The target is a bacterial thioesterase domain-containing protein: MDFEAIVRMVPFSAHLGFEVMRCDAAGVVVEVVLKPEYCTAGGTAHGGFLMTLADFAGAAGGFMVLPEGAKGTTTIDSKTNMIGAAPVGSRLTATSAPEHVGRRTSVWTTRVMVGEKLISVTMQTQMVL

The starting design is an 82-residue minibinder: MKKRFSVEQWVPPTEAELPTAPRSSLGYRVDSEGADTFEEAKRIARRRAEKNPAAFFRIYDRELGQAVALVPTKNFKAAWAQ

Folding the sequences together gives this model.
């Protein structure tokens, strides 16, 4: 399965170099190399970048579980806890899993990791349009 | 009876639609075509992707009640991004 198209539909995600490794109703895996432009002055991942990565992963999951007839999806709530530092050059892995899948919304938890190190956790709600 | 699979065509908003388009994470569904098997659904999606460079396709499985595949366009570029 080739997920390149879903990244290209979101220009921001394509610009940042996100690579989708898996994408189905049970989970989404997105990887990216942390460039200096995505970091704080201290050389670790910018919190907003981590939020952006998680938003894409959760939105992709919400898209995969959209019921038939749905016209789109949008993020209506997102909260991220910043936990570990990811140094520049790291390969970040965002793994998003569904917490709830309903007719009007789905809720996704995304964990961003470098290897086994937890960097951030995001919970977000996707609304069905 | 409806066929088991629906091959959905998804697109970005056109340039004319952008000022009033609702916020959407991944574009909008504009068309669909049924298929009896997953292999037929994939063939339909690939054929349509070749003719529709600004689109991508979601294959929905009505028995499972969820999407089971995405089929990218080979040379996708959003109309507004050109």
């Amino acid at each position: 399965m080739d997920f390149e198209a879903i990244v290209r539909m979101v220009p921001f995600s394509a610009h940042l170099g996100f690579e989708v490794m898996r994408c189905d109703a049970a989970g989404v895996v997105v990887e990216v190399v942390l460039k200096p432009e995505y970091c704080t002055a201290g050389g670790t991942a910018h919190g907003g970048f981590l939020m952006t990565l998680a938003d894409f992963a959760g939105a992709a999951g919400g898209f995969m579980v959209l019921p038939e007839g749905a016209k789109g999806t949008t993020t209506i709530d997102s909260k991220t806890n910043m936990i570990g530092a990811a140094p520049v050059g790291s390969r970040l892995t965002a793994t998003s899993a569904p917490e709830h899948v309903g007719r009007r919304t789905s809720v996704w938890t995304t964990r961003v990791m470098v290897g086994e190190k937890l960097i951030s956790v995001t919970m977000q709600t996707q609304m069905v349009l | 009876m409806k066929k088991r699979f629906s091959v959905e065509q998804w697109v970005p908003p056109t340039e004319a639609e952008l000022p009033t388009a609702p916020r959407s994470s991944l574009g909008y569904r504009v068309d669909s075509e049924g298929a009896d098997t997953f292999e037929e659904a994939k063939r339909i999606a690939r054929r349509r992707a070749e003719k529709n460079p600004a689109a991508f396709f979601r294959i929905y499985d009505r028995e499972l009640g969820q999407a089971v595949a995405l089929v990218p366009t080979k040379n996708f570029k959003a109309a507004w991004a050109q």

The site combines a largely nonpolar helical surface of the target, including Ile6, Met9, Phe63 and Met64, with a loop from Leu66 to Ala70 and a strand from Lys71 to Thr75. The binder meets it with its own strands and loops. All structures and binding outcomes here come from prediction, and none is measured. Each design is made from the running best and compared with it, beginning with the starting design.

## Design 1: R23L

Problem: Is the R23L variant a weaker or stronger partner for the target?

Solution: Neither, by prediction. In a binder loop, Arg23 hydrogen-bonds to target Thr74 and the backbone of Thr75. Leucine has no polar side-chain atoms and simply rests against Thr74, which suggests these bonds add little net benefit. The starting design stays.

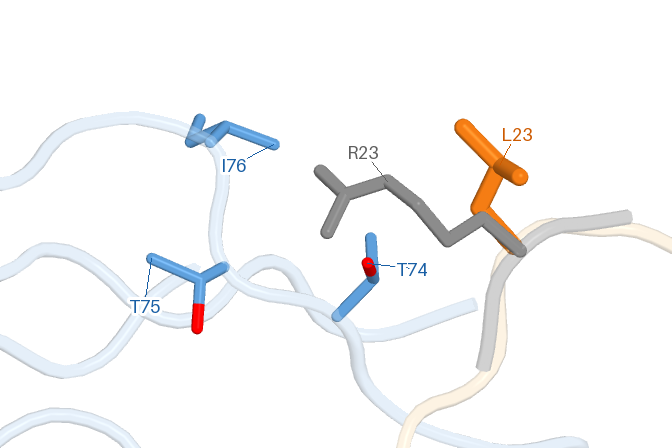
R23L is shown beside target Thr74, Thr75 and Ile76, with the old side chain gray, the new one orange and target residues blue. Each close-up shows one of several predicted models, with close polar atoms joined by dashes; the description keeps to bonds found in a majority of the models.

## Design 2: R29S

Problem: Is binding better after R29S, or not?

Solution: Not better; predicted binding is about the same. Arg29, on the binder's second strand, hydrogen-bonds to the backbone of target Gly69 and Ala70. The shorter serine loses those bonds but keeps the main-chain pairing with target Lys71, so the long side chain seems dispensable. Arg29 remains.

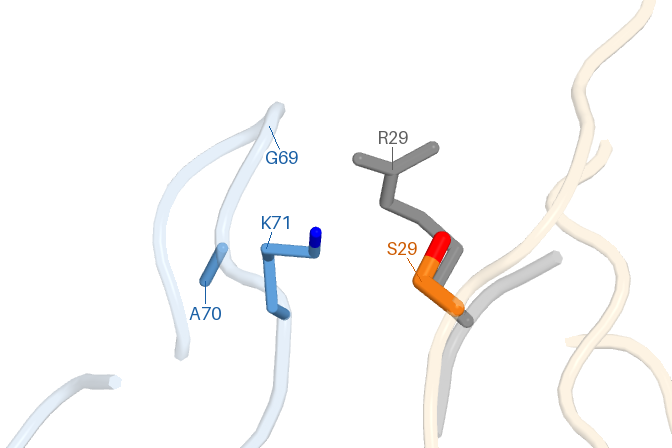
R29S is shown with target Gly69, Ala70 and Lys71.

## Design 3: L26F

Problem: Might the L26F variant be expected to bind more poorly?

Solution: No; it is predicted to bind better. The binder's loop residue Leu26 lies against target Phe63 alone. Phenylalanine keeps that contact and also reaches target Ile6, Val10, Phe56, Ala59 and Ala60. The larger ring probably fills a nonpolar pocket between helices that leucine leaves partly empty. L26F is carried forward.

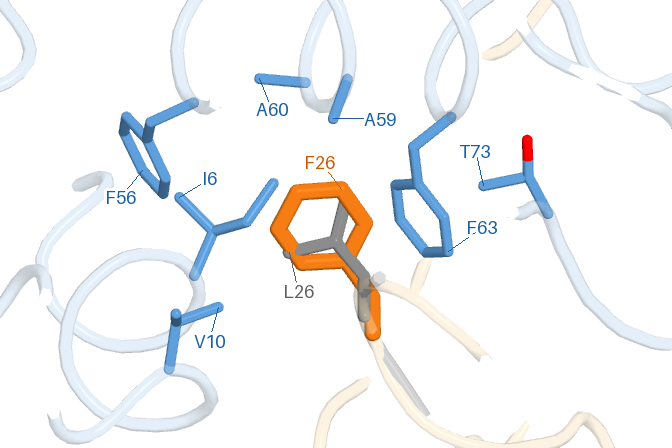
L26F is shown among target Ile6, Val10, Phe56, Ala59, Ala60 and Phe63.

## Design 4: S25D

Problem: Does S25D reduce how well the binder holds on?

Solution: No, the modelled hold is essentially unaffected. Binder Ser25, in the same loop, pairs its backbone with target Thr73. Aspartate preserves this, touches target Ala59 and Thr74, and adds hydrogen bonds to Thr75 and Gln126. The cost of stripping water from a carboxylate may cancel that gain. Ser25 stays.

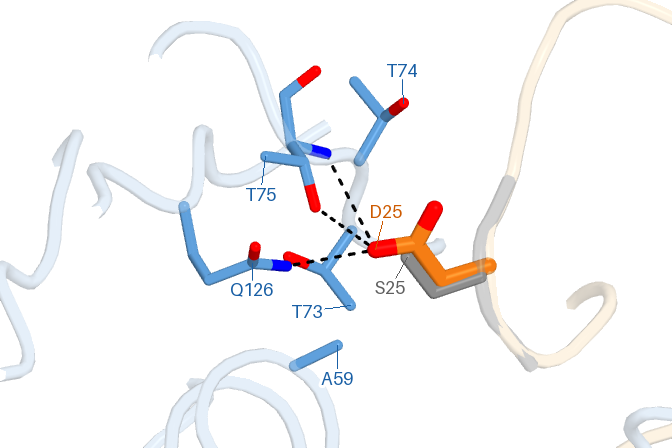
S25D is shown with target Ala59, Thr73, Thr74, Thr75 and Gln126.

## Design 5: R23D

Problem: Should I expect R23D to boost binding?

Solution: No, expect little change. Aspartate in this binder loop still hydrogen-bonds to target Thr74 but loses arginine's bond to Thr75. The backbone link from binder Arg29 to target Lys71 also goes. With positive, nonpolar and negative side chains faring alike, charge at position 23 seems unimportant. The replacement is not kept.

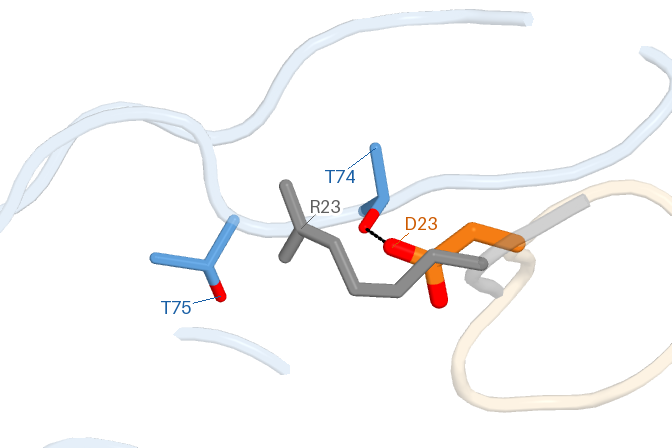
R23D is shown beside target Thr74 and Thr75.

## Design 6: Y28W

Problem: Is the Y28W variant a weaker or stronger partner?

Solution: Far weaker, the prediction suggests. Tyr28, on the binder's second strand, only grazes target Lys71. With tryptophan the complex cannot be modelled reliably, so there are no new contacts to explain the drop. Possibly the bulkier ring disturbs the binder's fold or the nearby loop carrying Phe26. Tyr28 remains.

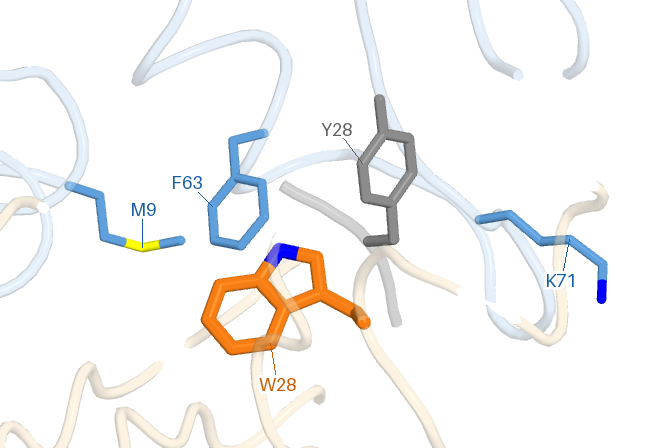
Y28W is laid onto the earlier design's pose, near target Met9, Phe63 and Lys71.

## Design 7: Y60F

Problem: Is binding better after Y60F, or not?

Solution: Not better; it is computed to be similar. Tyr60, on the binder's third strand, leans on target Glu68, and phenylalanine touches both Pro67 and Glu68. The hydroxyl makes no hydrogen bond to the target, which may be why removing it matters little. The running best is unchanged.

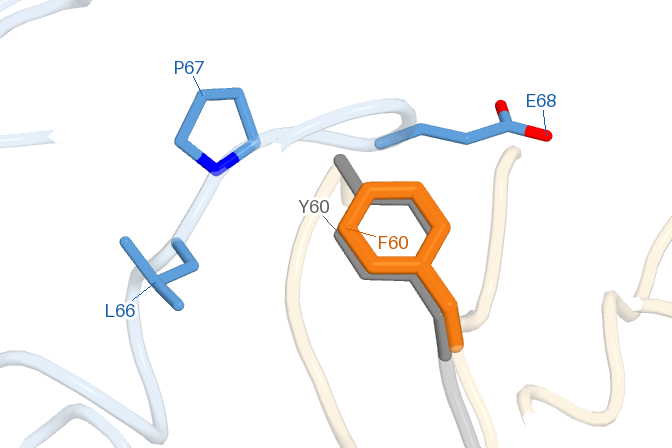
Y60F is shown with target Leu66, Pro67 and Glu68.

## Design 8: R29K

Problem: Might the R29K variant bind the target more poorly?

Solution: No; similar binding is expected. Lysine trades arginine's hydrogen bonds to the backbone of target Gly69 and Ala70 for one to that of Glu68, while the strand still pairs with target Lys71. Either flexible, positive side chain can apparently find a partner along this target loop. Arg29 stays.

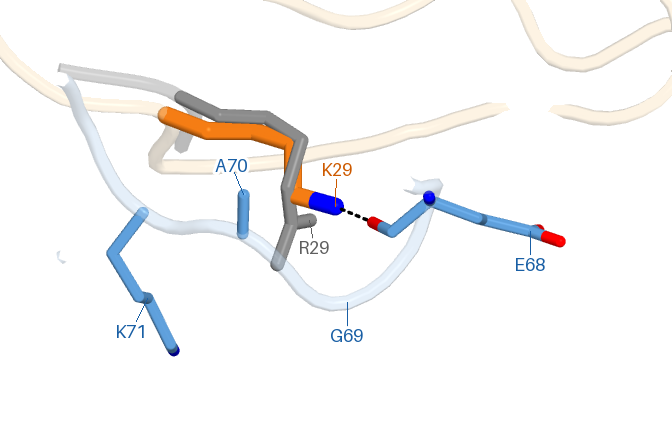
R29K is shown with target Glu68, Gly69, Ala70 and Lys71.

## Design 9: R29D

Problem: Does R29D loosen the binder's hold on the target?

Solution: No, the predicted hold is much the same. Aspartate gives up arginine's hydrogen bonds and only brushes target Ala70 and Lys71. It also removes a positive charge close to Lys71, which might offset the loss, though the serine and lysine results suggest this position simply contributes little. R29D is set aside.

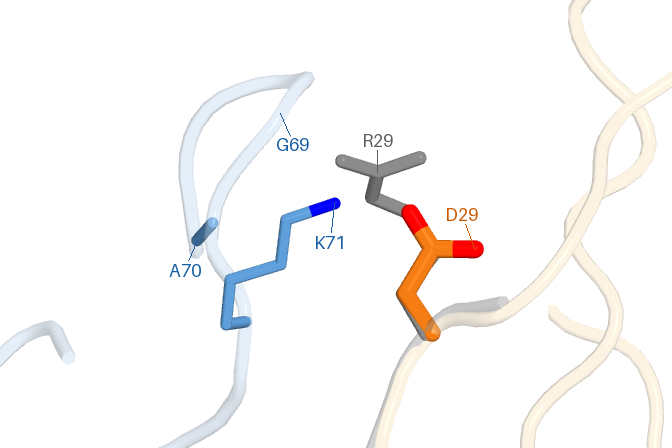
R29D is shown near target Gly69, Ala70 and Lys71.

## Design 10: P72A

Problem: Should I expect P72A to boost binding?

Solution: Yes, a boost is predicted. In a binder loop, Pro72 sits against target Asp2 and Ala5. Alanine makes only glancing contact there, while binder Phe26 gains contact with target Thr73. These contacts do not readily explain the gain; perhaps removing proline's rigid ring lets the loop settle more easily. P72A joins L26F in the running best.

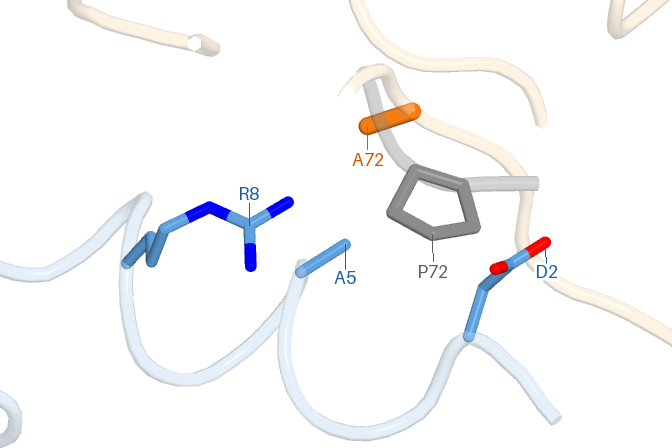
P72A is shown with target Asp2, Ala5 and Arg8.

## Design 11: S25D

Problem: With Ala72 now in the binder, does S25D make a weaker or stronger partner?

Solution: Apparently neither, as modelled. Aspartate again keeps serine's backbone pairing with target Thr73 and adds hydrogen bonds to Thr75 and Gln126, while binder Arg29 loses its backbone bond to target Lys71. The new polar bonds may merely replace ones made with water. Ser25 is retained.

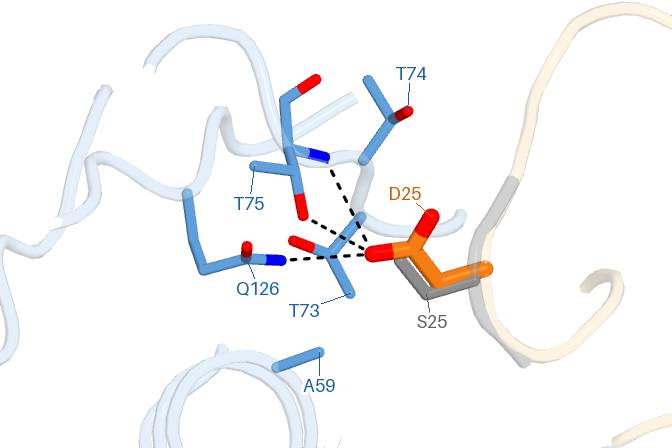
S25D is shown with target Ala59, Thr73, Thr74, Thr75 and Gln126.

## Design 12: W10M

Problem: Is binding better after W10M, or not?

Solution: It is not; predicted binding is worse. Trp10, on the binder's first strand, spans target Phe63, Leu66, Lys71 and Gly72. Methionine reaches only Phe63, and binder Arg58 loses its hydrogen bond to that residue's backbone. A slim, flexible chain probably cannot replace the broad indole surface, even with gains elsewhere, such as a bond from binder Glu8 to target Gly69. Trp10 stays.

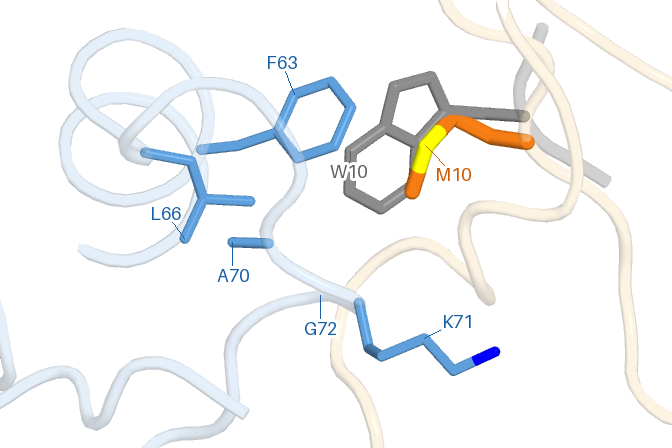
W10M is shown among target Phe63, Leu66, Ala70, Lys71 and Gly72.

## Design 13: R29L

Problem: Might poorer binding be expected with R29L?

Solution: No; binding is predicted to be similar. Leucine keeps arginine's contact with target Gly69 and the main-chain bond to Lys71, but cannot make side-chain hydrogen bonds. This strand position thus appears to accept a nonpolar residue as readily as a polar one. The running best keeps Arg29.

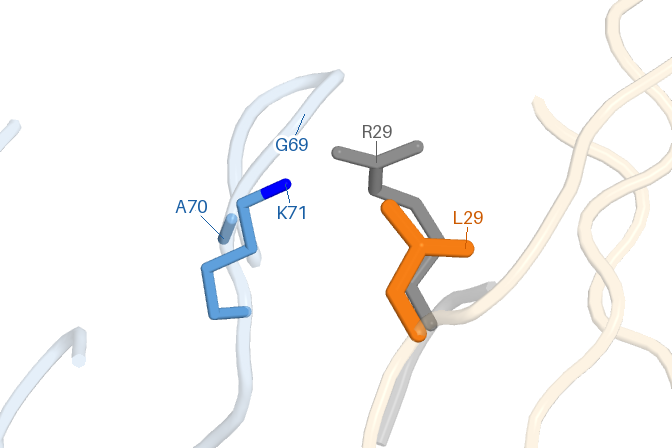
R29L is shown beside target Gly69, Ala70 and Lys71.

## Design 14: Y60F

Problem: In the binder carrying Ala72, does Y60F reduce the hold on the target?

Solution: No, the computed hold hardly changes. Here tyrosine and phenylalanine both lie against the target's loop residues Pro67 and Glu68. As before, the ring seems to supply the contact without help from the hydroxyl. Tyr60 remains.

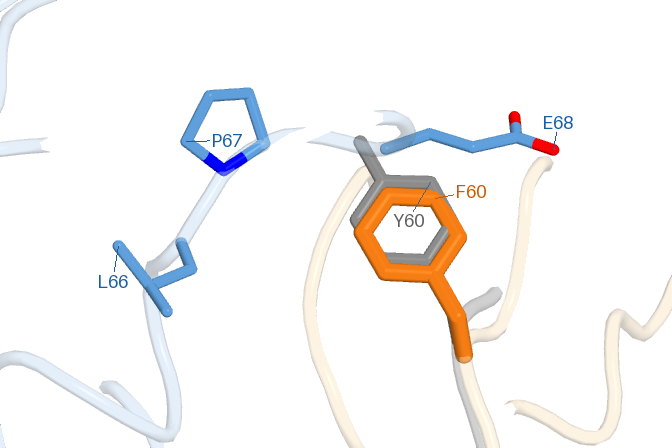
Y60F is shown beside target Leu66, Pro67 and Glu68.

## Design 15: L70Y

Problem: Should I expect L70Y to boost binding?

Solution: No, expect a decline. Leu70, on the binder's fourth strand, nestles among target Ile6, Phe63 and Met64. Tyrosine picks up target Phe3 but loses Met64, and binder Tyr60 slips away from target Pro67. A long ring with a polar tip probably fits this nonpolar patch less well than compact leucine. Leu70 stays.

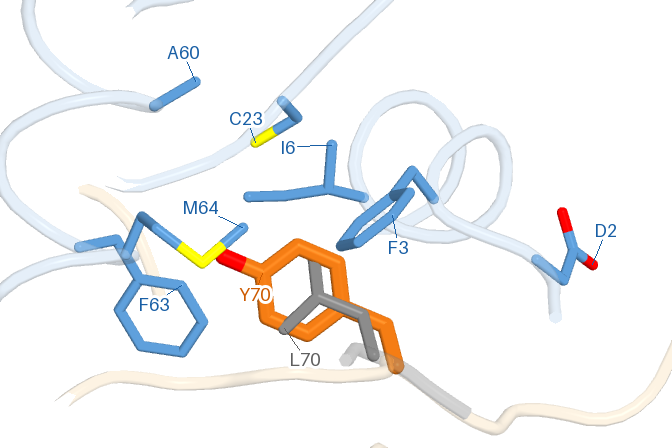
L70Y is shown among target Phe3, Ile6, Phe63 and Met64.

## Design 16: A78P

Problem: Is the A78P variant a weaker or stronger partner?

Solution: Stronger, according to the prediction. Ala78, in the binder's C-terminal loop, has no consistent contact with the target. Proline rests on target Met9, as binder Pro12 now does too. Backbone hydrogen bonds also shift: binder Ala72 gains one to target Asp2, and binder Thr73 loses one to target Arg8. Proline may both cover the nonpolar methionine and stiffen the loop in a useful shape. A78P is carried forward.

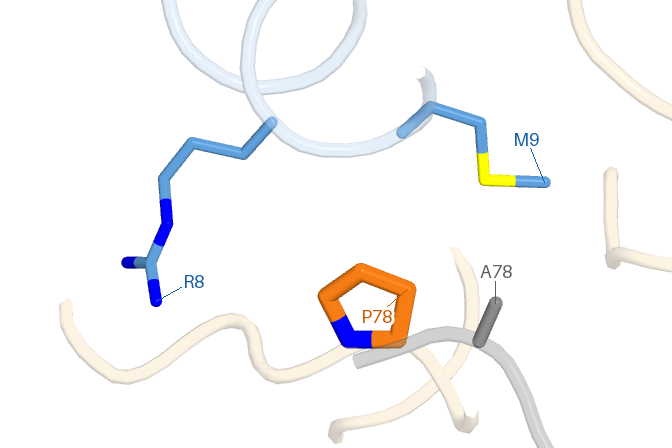
A78P is shown with target Arg8 and Met9.

## Design 17: K77Q

Problem: Is binding better after K77Q, or not?

Solution: Not better; the prediction is about the same. Neither lysine nor glutamine at this binder loop position makes lasting contact with the target. Both probably face water, where losing a charge matters little. Lys77 is retained.

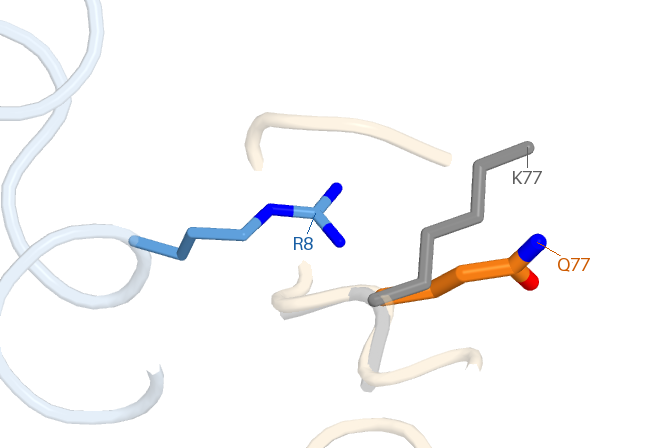
K77Q is shown near target Arg8.

## Design 18: S24D

Problem: Might the S24D variant bind more poorly?

Solution: No; comparable binding is expected. The binder's loop residue Ser24 hydrogen-bonds to the backbone of target Thr73. Aspartate loses that bond and only skims Thr73 and Thr74, while binder Trp80 loses contact with target Met9. The serine bond seems to contribute little. S24D is not kept.

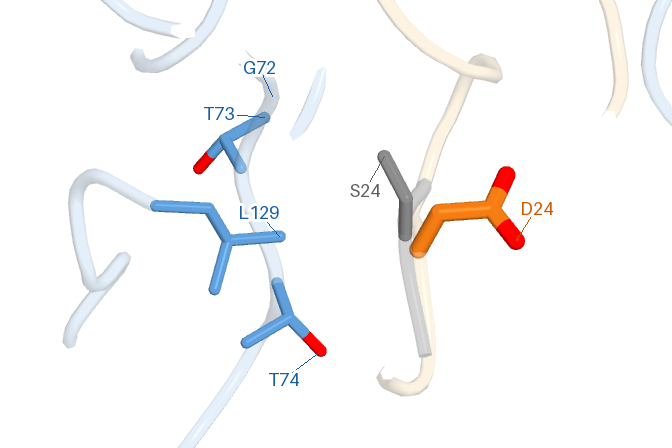
S24D is shown with target Gly72, Thr73, Thr74 and Leu129.

## What the predictions favor

The best design overall is L26F/P72A/A78P, confidently modelled and predicted to bind far better than the start: MKKRFSVEQWVPPTEAELPTAPRSSFGYRVDSEGADTFEEAKRIARRRAEKNPAAFFRIYDRELGQAVALVATKNFKPAWAQ

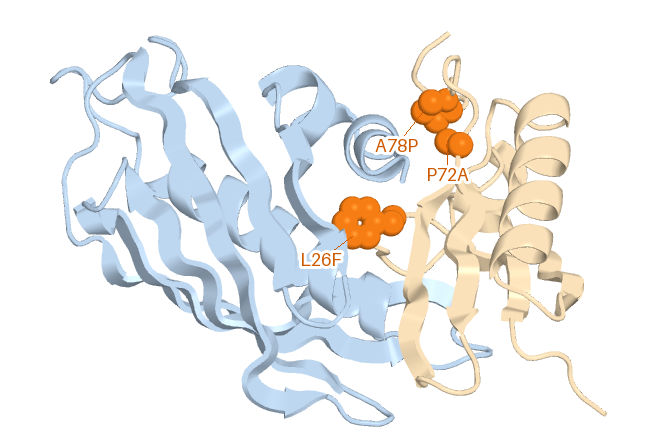
The whole final complex is shown with the target pale blue, the binder pale orange and the L26F/P72A/A78P side chains as orange spheres.

The predictions favor well-fitted nonpolar contact around target Phe63 and Met9. On the binder, that means a broad aromatic side chain at position 10, phenylalanine in the pocket at 26, compact leucine at 70 and proline at 78. Proline's value depends on location, since alanine is preferred at 72. Binder Phe56, Arg58, Phe76 and Trp80 also line this surface, and Arg62 forms a salt bridge with target Glu68, but their importance is untested.

Along the target's loop and strand, binder positions 23, 24, 25 and 29 tolerate every replacement tried, and extra hydrogen bonds from position 25 bring no predicted gain. Position 60 accepts tyrosine or phenylalanine. The predictions argue against trimming Trp10 to methionine, enlarging Leu70 to tyrosine and, above all, replacing Tyr28 with tryptophan.